Scientist: The target is an MmcQ/YjbR family DNA-binding protein from Corynebacterium: MMDGSGIYAVARQRAGEMLGSQAQRPFGPDWEVFKVCGKVFLLLTAVTGQEQMIVKADPEDGQALRQQYPFIVPGYHMNKKHWVSVYPHGELQQQLIEELVTDSYRLVVEKLPRAQRPIYPEVLR

The starting nanobody is: QVQLVESGGGLVQAGGSLRLSCAASGFTDLDYWLYWYRQAPGKEREWVAAIQIEDGKTEYADSVKGRFTISRDNAKNTVYLQMNSLKPEDTAVYYCYVILDAEYWGQGTQVTVSA

Predicted starting complex, target first:
């Protein structure tokens, strides 16, 4: 039961909980881009006529998601092997959105040099 | 490392034509989109045109449809923006842009269209 405003609300909240996450709107209001250490892990847009979120996925997991869910398709304007787009749909659950955002963040962070990975605030304090 | 370098900007009279180039290097495959954006003084950057490098599919902003053509030459790692029937409203700094693991912007090239 997830409409377009619901996808944005859930995705934004989960992305904001990720350590070191920063949101930007580099192209005005049509695109919102979330980064960790300058690397993109989530995009939100409605330029296709409907709200969507775009996340990185392991290629095998991404393929399985696209086979399982009709509302998960190759990433709009992103590399189709590594990115998926998720559209609003009655079967789309909040937990799936949260898992996809978290998994994308983890994939991006694990490719960072160890010294650049986000540090929990208590370590810095 | 991804690098984008624009060239071909200049001063042109209204009704004239100009071709911009974006030299694009450092990519691991051809499955990506390249965009032209422009920014006029005091305005936000606005999207102009896009091309999918692998299959050549194109998209255009309504304000430039029929006047601008985006194309690529993969052998030269170069994308072109052919701008015809130029108007003073087309005056801006033009940027090429890609989004992959990060966002990559060129330095921009100035286009000035005089009345």
């Amino acid at each position: 039961m997830m409409d377009g405003s619901g996808i944005y609300a859930v995705a934004r909240q989960r992305a904001g909980e990720m350590l070191g996450s920063q949101a930007q709107r580099p192209f005005g209001p049509d695109w919102e881009v979330f980064k960790v250490c300058g690397k993109v892990f989530l995009l939100l847009t409605a330029v296709t006529g409907q709200e969507q979120m775009i996340v990185k996925a392991d290629p095998e997991d991404g393929q399985a998601l696209r086979q399982q869910y009709p509302f998960i398709v190759p990433g709009y304007h992103m590399n189709k092997k590594h990115w998926v787009s998720v559209y609003p749909h009655g079967e789309l659950q909040q937990q799936l959105i949260e898992e996809l955002v978290t998994d994308s963040y983890r994939l991006v962070v694990e490719k960072l040099p160890r010294a650049q990975r986000p540090i929990y605030p208590e370590v810095l304090r | 490392q991804v690098q984008l370098v624009e060239s071909g900007g200049g001063l042109v009279q209204a009704g004239g034509s100009l071709r911009l180039s974006c030299a694009a290097s450092g990519f691991t495959d051809l499955d990506y989109w390249l965009y032209w954006y422009r920014q006029a003084p005091g305005k936000e950057r606005e999207w102009v045109a896009a091309i999918q490098i692998e299959d050549g599919k194109t998209e255009y902003a309504d304000s430039v449809k029929g006047r601008f053509t985006i194309s690529r030459d993969n052998a030269k790692n170069t994308v072109y923006l052919q701008m015809n029937s130029l108007k003073p409203e087309d005056t801006a700094v033009y940027y090429c842009y890609v989004i992959l693991d990060a966002e990559y912007w060129g330095q921009g090239t100035q286009v000035t269209v005089s009345a």

Colleague: Every structure and effect on binding here comes from computation, not experiment.

Scientist: How would Tyr35Lys change the binder's engagement with the target?

Colleague: It strengthens predicted engagement and becomes the running best. Both CDR1 side chains touch and hydrogen-bond to target His77, so the gain may lie nearby: binder Glu59 adds a hydrogen bond to target Tyr76 and contact with His77, though binder Asp29 loses its bond to target Asn79.

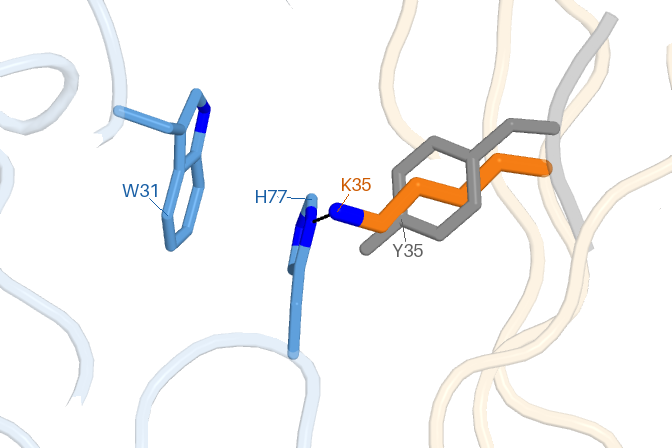
Tyr35Lys, with the old side chain gray, the new one orange, and target Trp31 and His77 blue. These views use one predicted model apiece and draw its polar contacts as dashes; the text counts only contacts that most of the models share.

Scientist: Is it true that Asp31Tyr + Ile99Thr would leave binding unaffected?

Colleague: No, predicted binding drops. In CDR1, tyrosine lies against target Lys80 and Lys81 but cannot keep aspartate's salt bridge to Lys80. In CDR3, the smaller threonine keeps target Met78 and loses Val40. Either edit could be responsible.

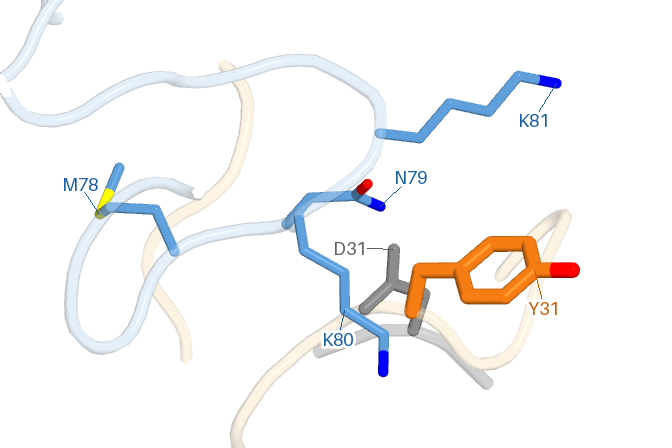
Asp31Tyr beside target Met78, Asn79, Lys80 and Lys81.

Scientist: What does Ala50Leu + Leu100Val do to affinity?

Colleague: It lowers predicted affinity. Leucine in CDR2 presses against target His77, which alanine only grazes, while binder Lys35 loses its hydrogen bond to that histidine. Crowding is plausible, but the CDR3 valine also gives up a faint contact with target Met78.

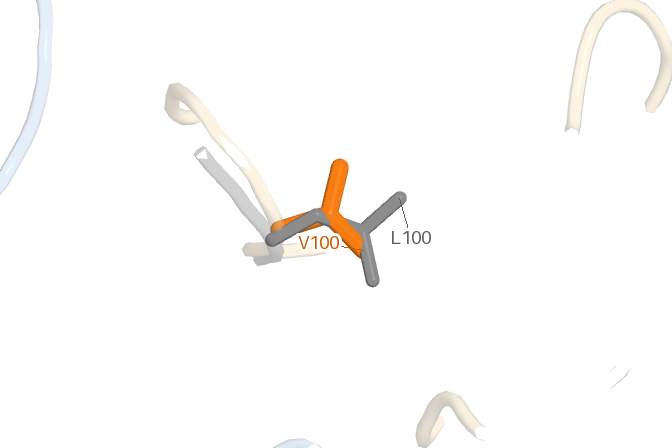
Leu100Val, with no target residue close enough to draw.

Scientist: How would Tyr97Gln change engagement?

Colleague: It strengthens modelled engagement and joins Lys35 in the running best. This CDR3 position largely withdraws from target Phe27, and binder Ile99 takes up contact with the ring while leaving target Val40. Binder Glu44 also reaches target Pro29. Removing bulk may let the neighbours settle around that loop.

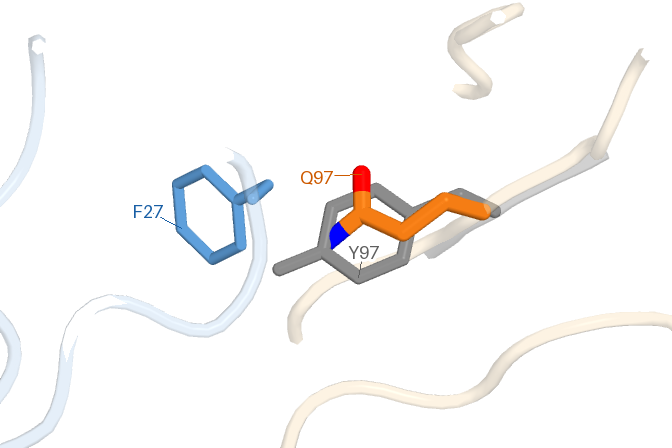
Tyr97Gln beside target Phe27.

Scientist: Would Asp31Thr leave binding unaffected?

Colleague: No, predicted binding drops sharply. Threonine hydrogen-bonds to target Asn79 and has a backbone bond with Lys80, but the salt bridge and close packing disappear, suggesting that the charge matters. Binder Lys35 also loses its bond to target His77.

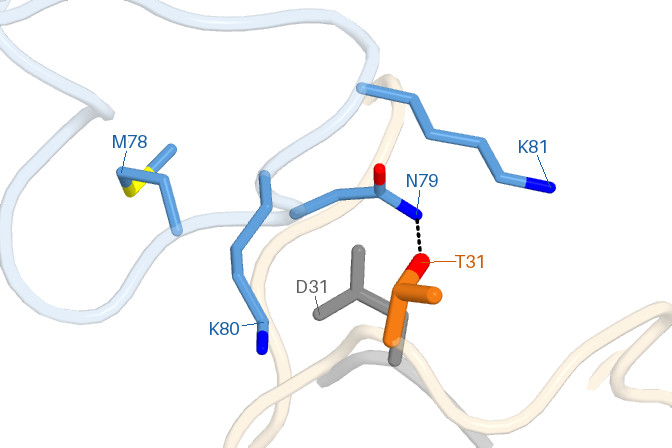
Asp31Thr near target Asn79 and Lys80.

Scientist: What does Asp31Ile + Asp101Ser do to affinity?

Colleague: It greatly lowers predicted affinity. In the running best, these aspartates pair with target Lys80 and Lys39 respectively, so two charged anchors may be lost together. The candidate cannot be placed reliably on the target, leaving its new contacts unknown.

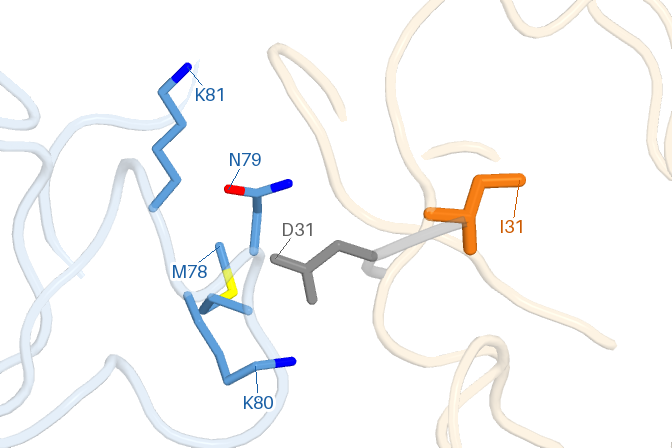
Asp31Ile laid onto the earlier design's pose, near target Asn79 and Lys80.

Scientist: How would Glu59Asp + Asp101Tyr change engagement?

Colleague: It weakens predicted engagement considerably. The shorter CDR2 acid still hydrogen-bonds to target Tyr76 and His77 but stops resting against Tyr76. Tyrosine in CDR3 keeps the backbone bond to target Val40 and forfeits the Lys39 salt bridge. Binder Asp55 also replaces Asp31 in bridging to target Lys80, so no single cause stands out.

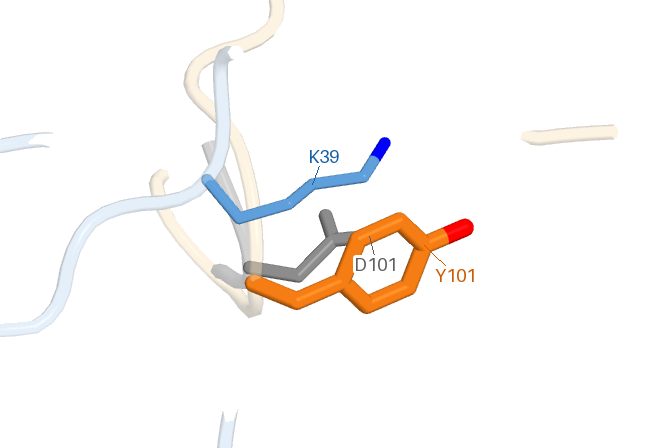
Asp101Tyr beside target Lys39.

Scientist: Is it true that Asp101Thr would leave binding unaffected?

Colleague: No, binding is expected to drop. Threonine keeps the backbone bond to target Val40, still touches Lys39 and adds Val108. That apparently fails to repay the lost salt bridge with Lys39.

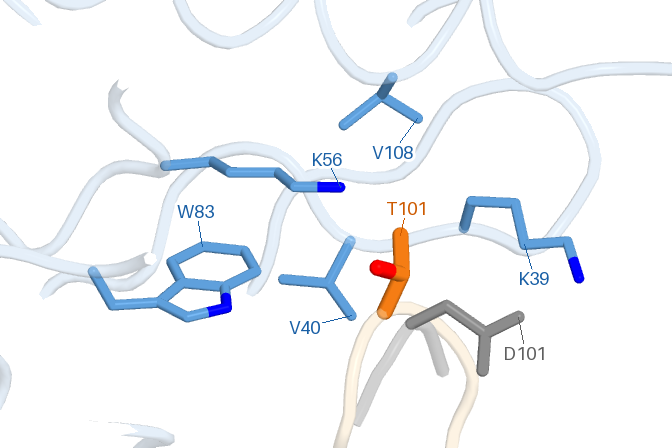
Asp101Thr among target Lys39, Val40, Lys56, Trp83 and Val108.

Scientist: What does Asp31Glu do to affinity?

Colleague: It lowers computed affinity. Glutamate keeps the charge, yet holds only a backbone hydrogen bond to target Asn79 and loses Lys80 altogether. One extra methylene probably carries the carboxylate out of position.

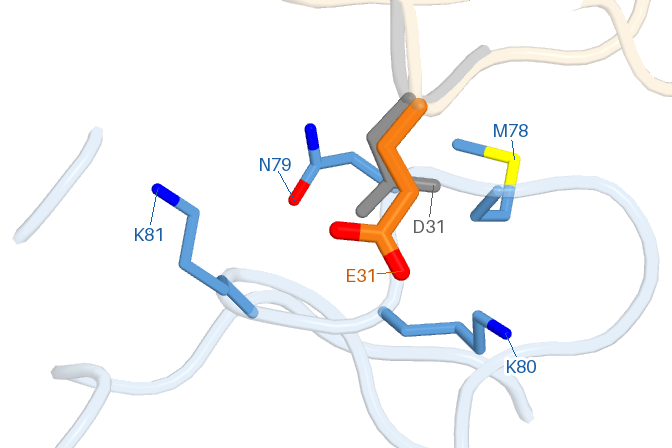
Asp31Glu near target Asn79 and Lys80.

Scientist: How would Glu59Tyr change engagement?

Colleague: It weakens predicted engagement severely. Glutamate touches and hydrogen-bonds to both target Tyr76 and His77. A bulky neutral ring may not fit that arrangement, though this candidate's placement is too uncertain to tell.

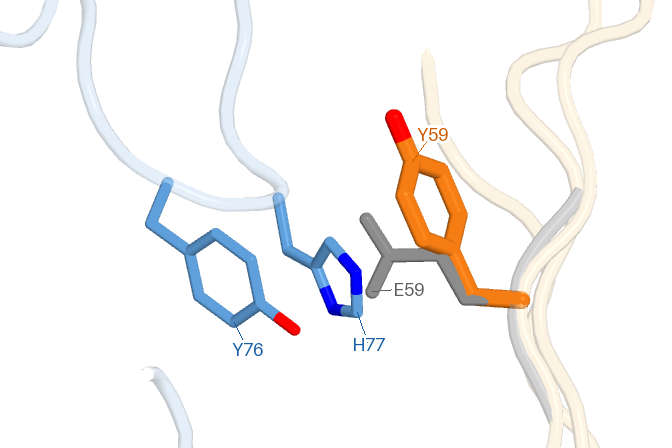
Glu59Tyr laid onto the earlier design's pose, beside target Tyr76 and His77.

Scientist: Would Asp29Tyr + Glu103Trp leave binding unaffected?

Colleague: No, modelled binding drops. The CDR3 tryptophan keeps target Pro26 and Phe27 and spreads over Gln24, Val33, Lys35 and Val40, but sacrifices the salt bridge to the target's Lys35. Binder position 29, in CDR1, goes from grazing target Asn79 to no lasting contact. Broader packing may not replace a charge pair, although neither edit is isolated.

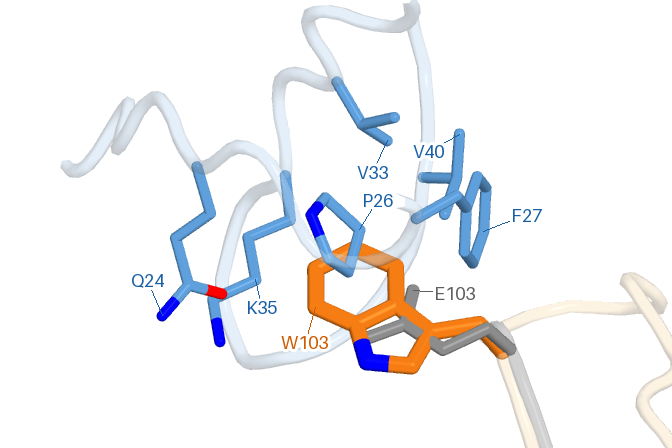
Glu103Trp among target Gln24, Pro26, Phe27, Val33, Lys35 and Val40.

Scientist: What does Lys35Tyr in the binder do to affinity?

Colleague: This reversal lowers predicted affinity. Tyrosine still hydrogen-bonds to target His77, but binder Glu59 loses its bond to target Tyr76, again suggesting that lysine helps through its neighbours. Packing against target Pro29 and Lys80 also slips.

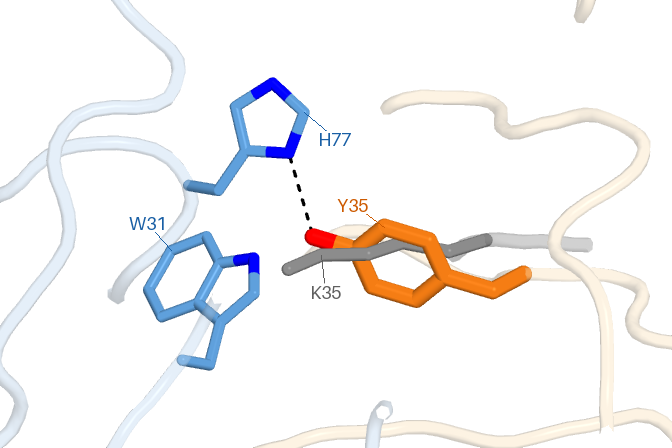
Lys35Tyr beside target Trp31 and His77.

Scientist: How would Asp31Tyr + Leu100His change engagement?

Colleague: It weakens computed engagement. Where leucine only skims the target, histidine hydrogen-bonds to target Asn79 and makes a backbone bond to Trp83. However, tyrosine removes the salt bridge to target Lys80, and binder Lys35 loses its bond to target His77. Those losses may outweigh the additions.

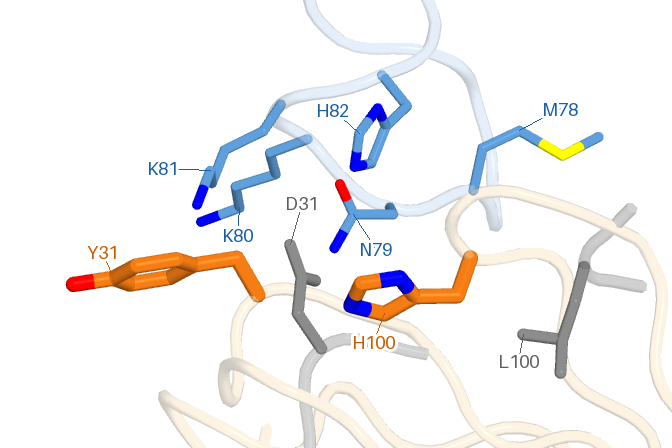
Asp31Tyr + Leu100His along the target stretch from Met78 to His82.

Scientist: Is it true that Gln97Asp + Ile99Leu would leave binding unaffected?

Colleague: No, predicted binding rises, and both edits enter the running best. Aspartate, like glutamine, only brushes target Phe27, while leucine, like isoleucine, sits against Phe27 and Met78. The contacts explain neither the gain nor which edit supplies it.

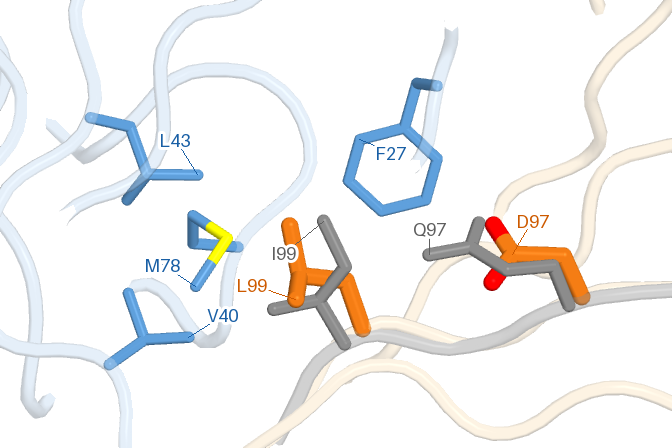
Gln97Asp + Ile99Leu near target Phe27, Val40, Leu43 and Met78.

Scientist: What does Leu100Val alone do to affinity?

Colleague: Nothing meaningful; predicted affinity holds steady, and the running best keeps leucine. Both side chains only graze target Met78 and Trp83. This points toward Ala50Leu as the trouble in the earlier pair, although the surrounding design has since changed.

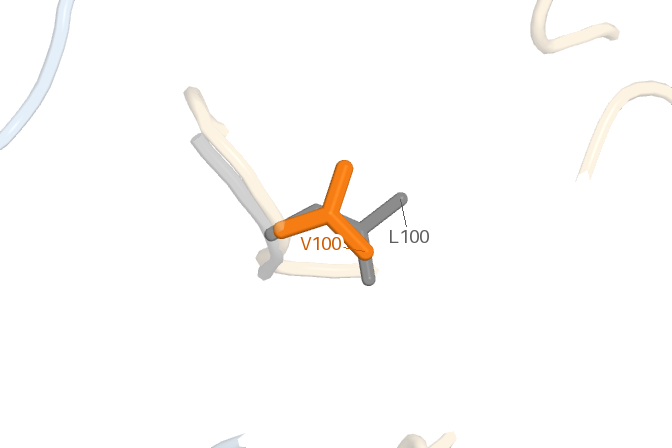
Leu100Val, with no target residue near enough to show.

Scientist: How would Asp97Tyr change engagement?

Colleague: It weakens predicted engagement sharply. Tyrosine returns to target Phe27, while binder Leu99 leaves that ring for target Val40 and Leu43. Together with Tyr97Gln, this suggests that a large ring here displaces a more useful contact from position 99.

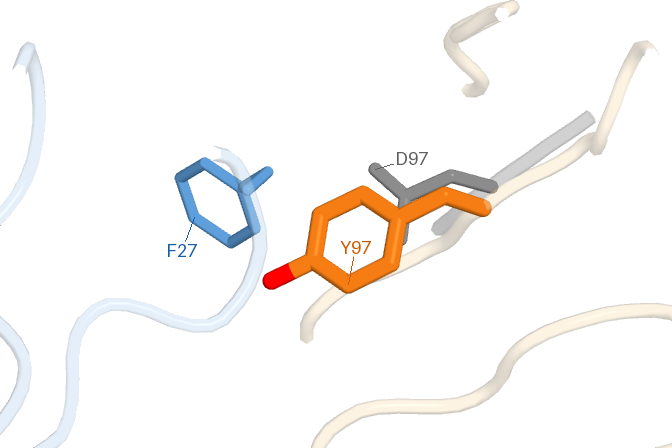
Asp97Tyr beside target Phe27.

Scientist: Which design comes out best overall?

Colleague: The one carrying Tyr35Lys + Tyr97Asp + Ile99Leu, with a confidently modelled interface and far better predicted binding than the start: QVQLVESGGGLVQAGGSLRLSCAASGFTDLDYWLKWYRQAPGKEREWVAAIQIEDGKTEYADSVKGRFTISRDNAKNTVYLQMNSLKPEDTAVYYCDVLLDAEYWGQGTQVTVSA

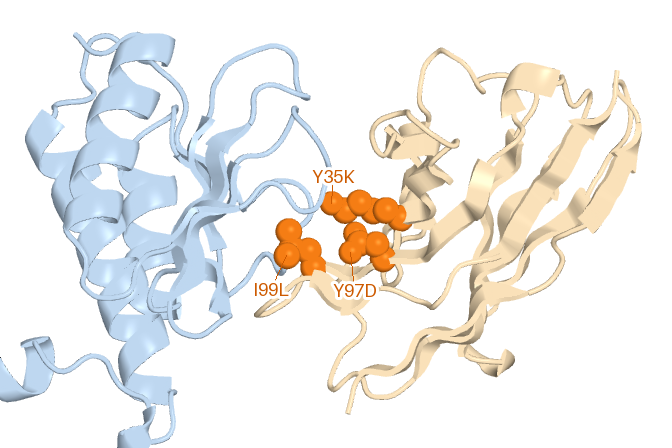
The final complex, with the target pale blue, the binder pale orange and side chains that differ from the start as orange spheres.

Scientist: What does this target want from a binder?

Colleague: The predictions favor acids facing its lysines: binder Asp31 at target Lys80, Asp101 at target Lys39 and, less certainly, Glu103 at target Lys35. Length counts too, since even glutamate falls short at position 31. Around target Tyr76 and His77, they favor binder Glu59 and Lys35, alongside the unedited Trp33.

For the hydrophobic patch at target Phe27 and Met78, they favor an aliphatic side chain such as leucine at binder position 99, with a smaller polar residue instead of tyrosine at 97. The binder's framework Tyr37 and Trp105 also meet Phe27, while position 100 accepts leucine or valine. The predictions argue against neutralizing the anchoring acids, swapping them for aromatics and, tentatively, adding bulk at position 50, even when such edits create new contacts.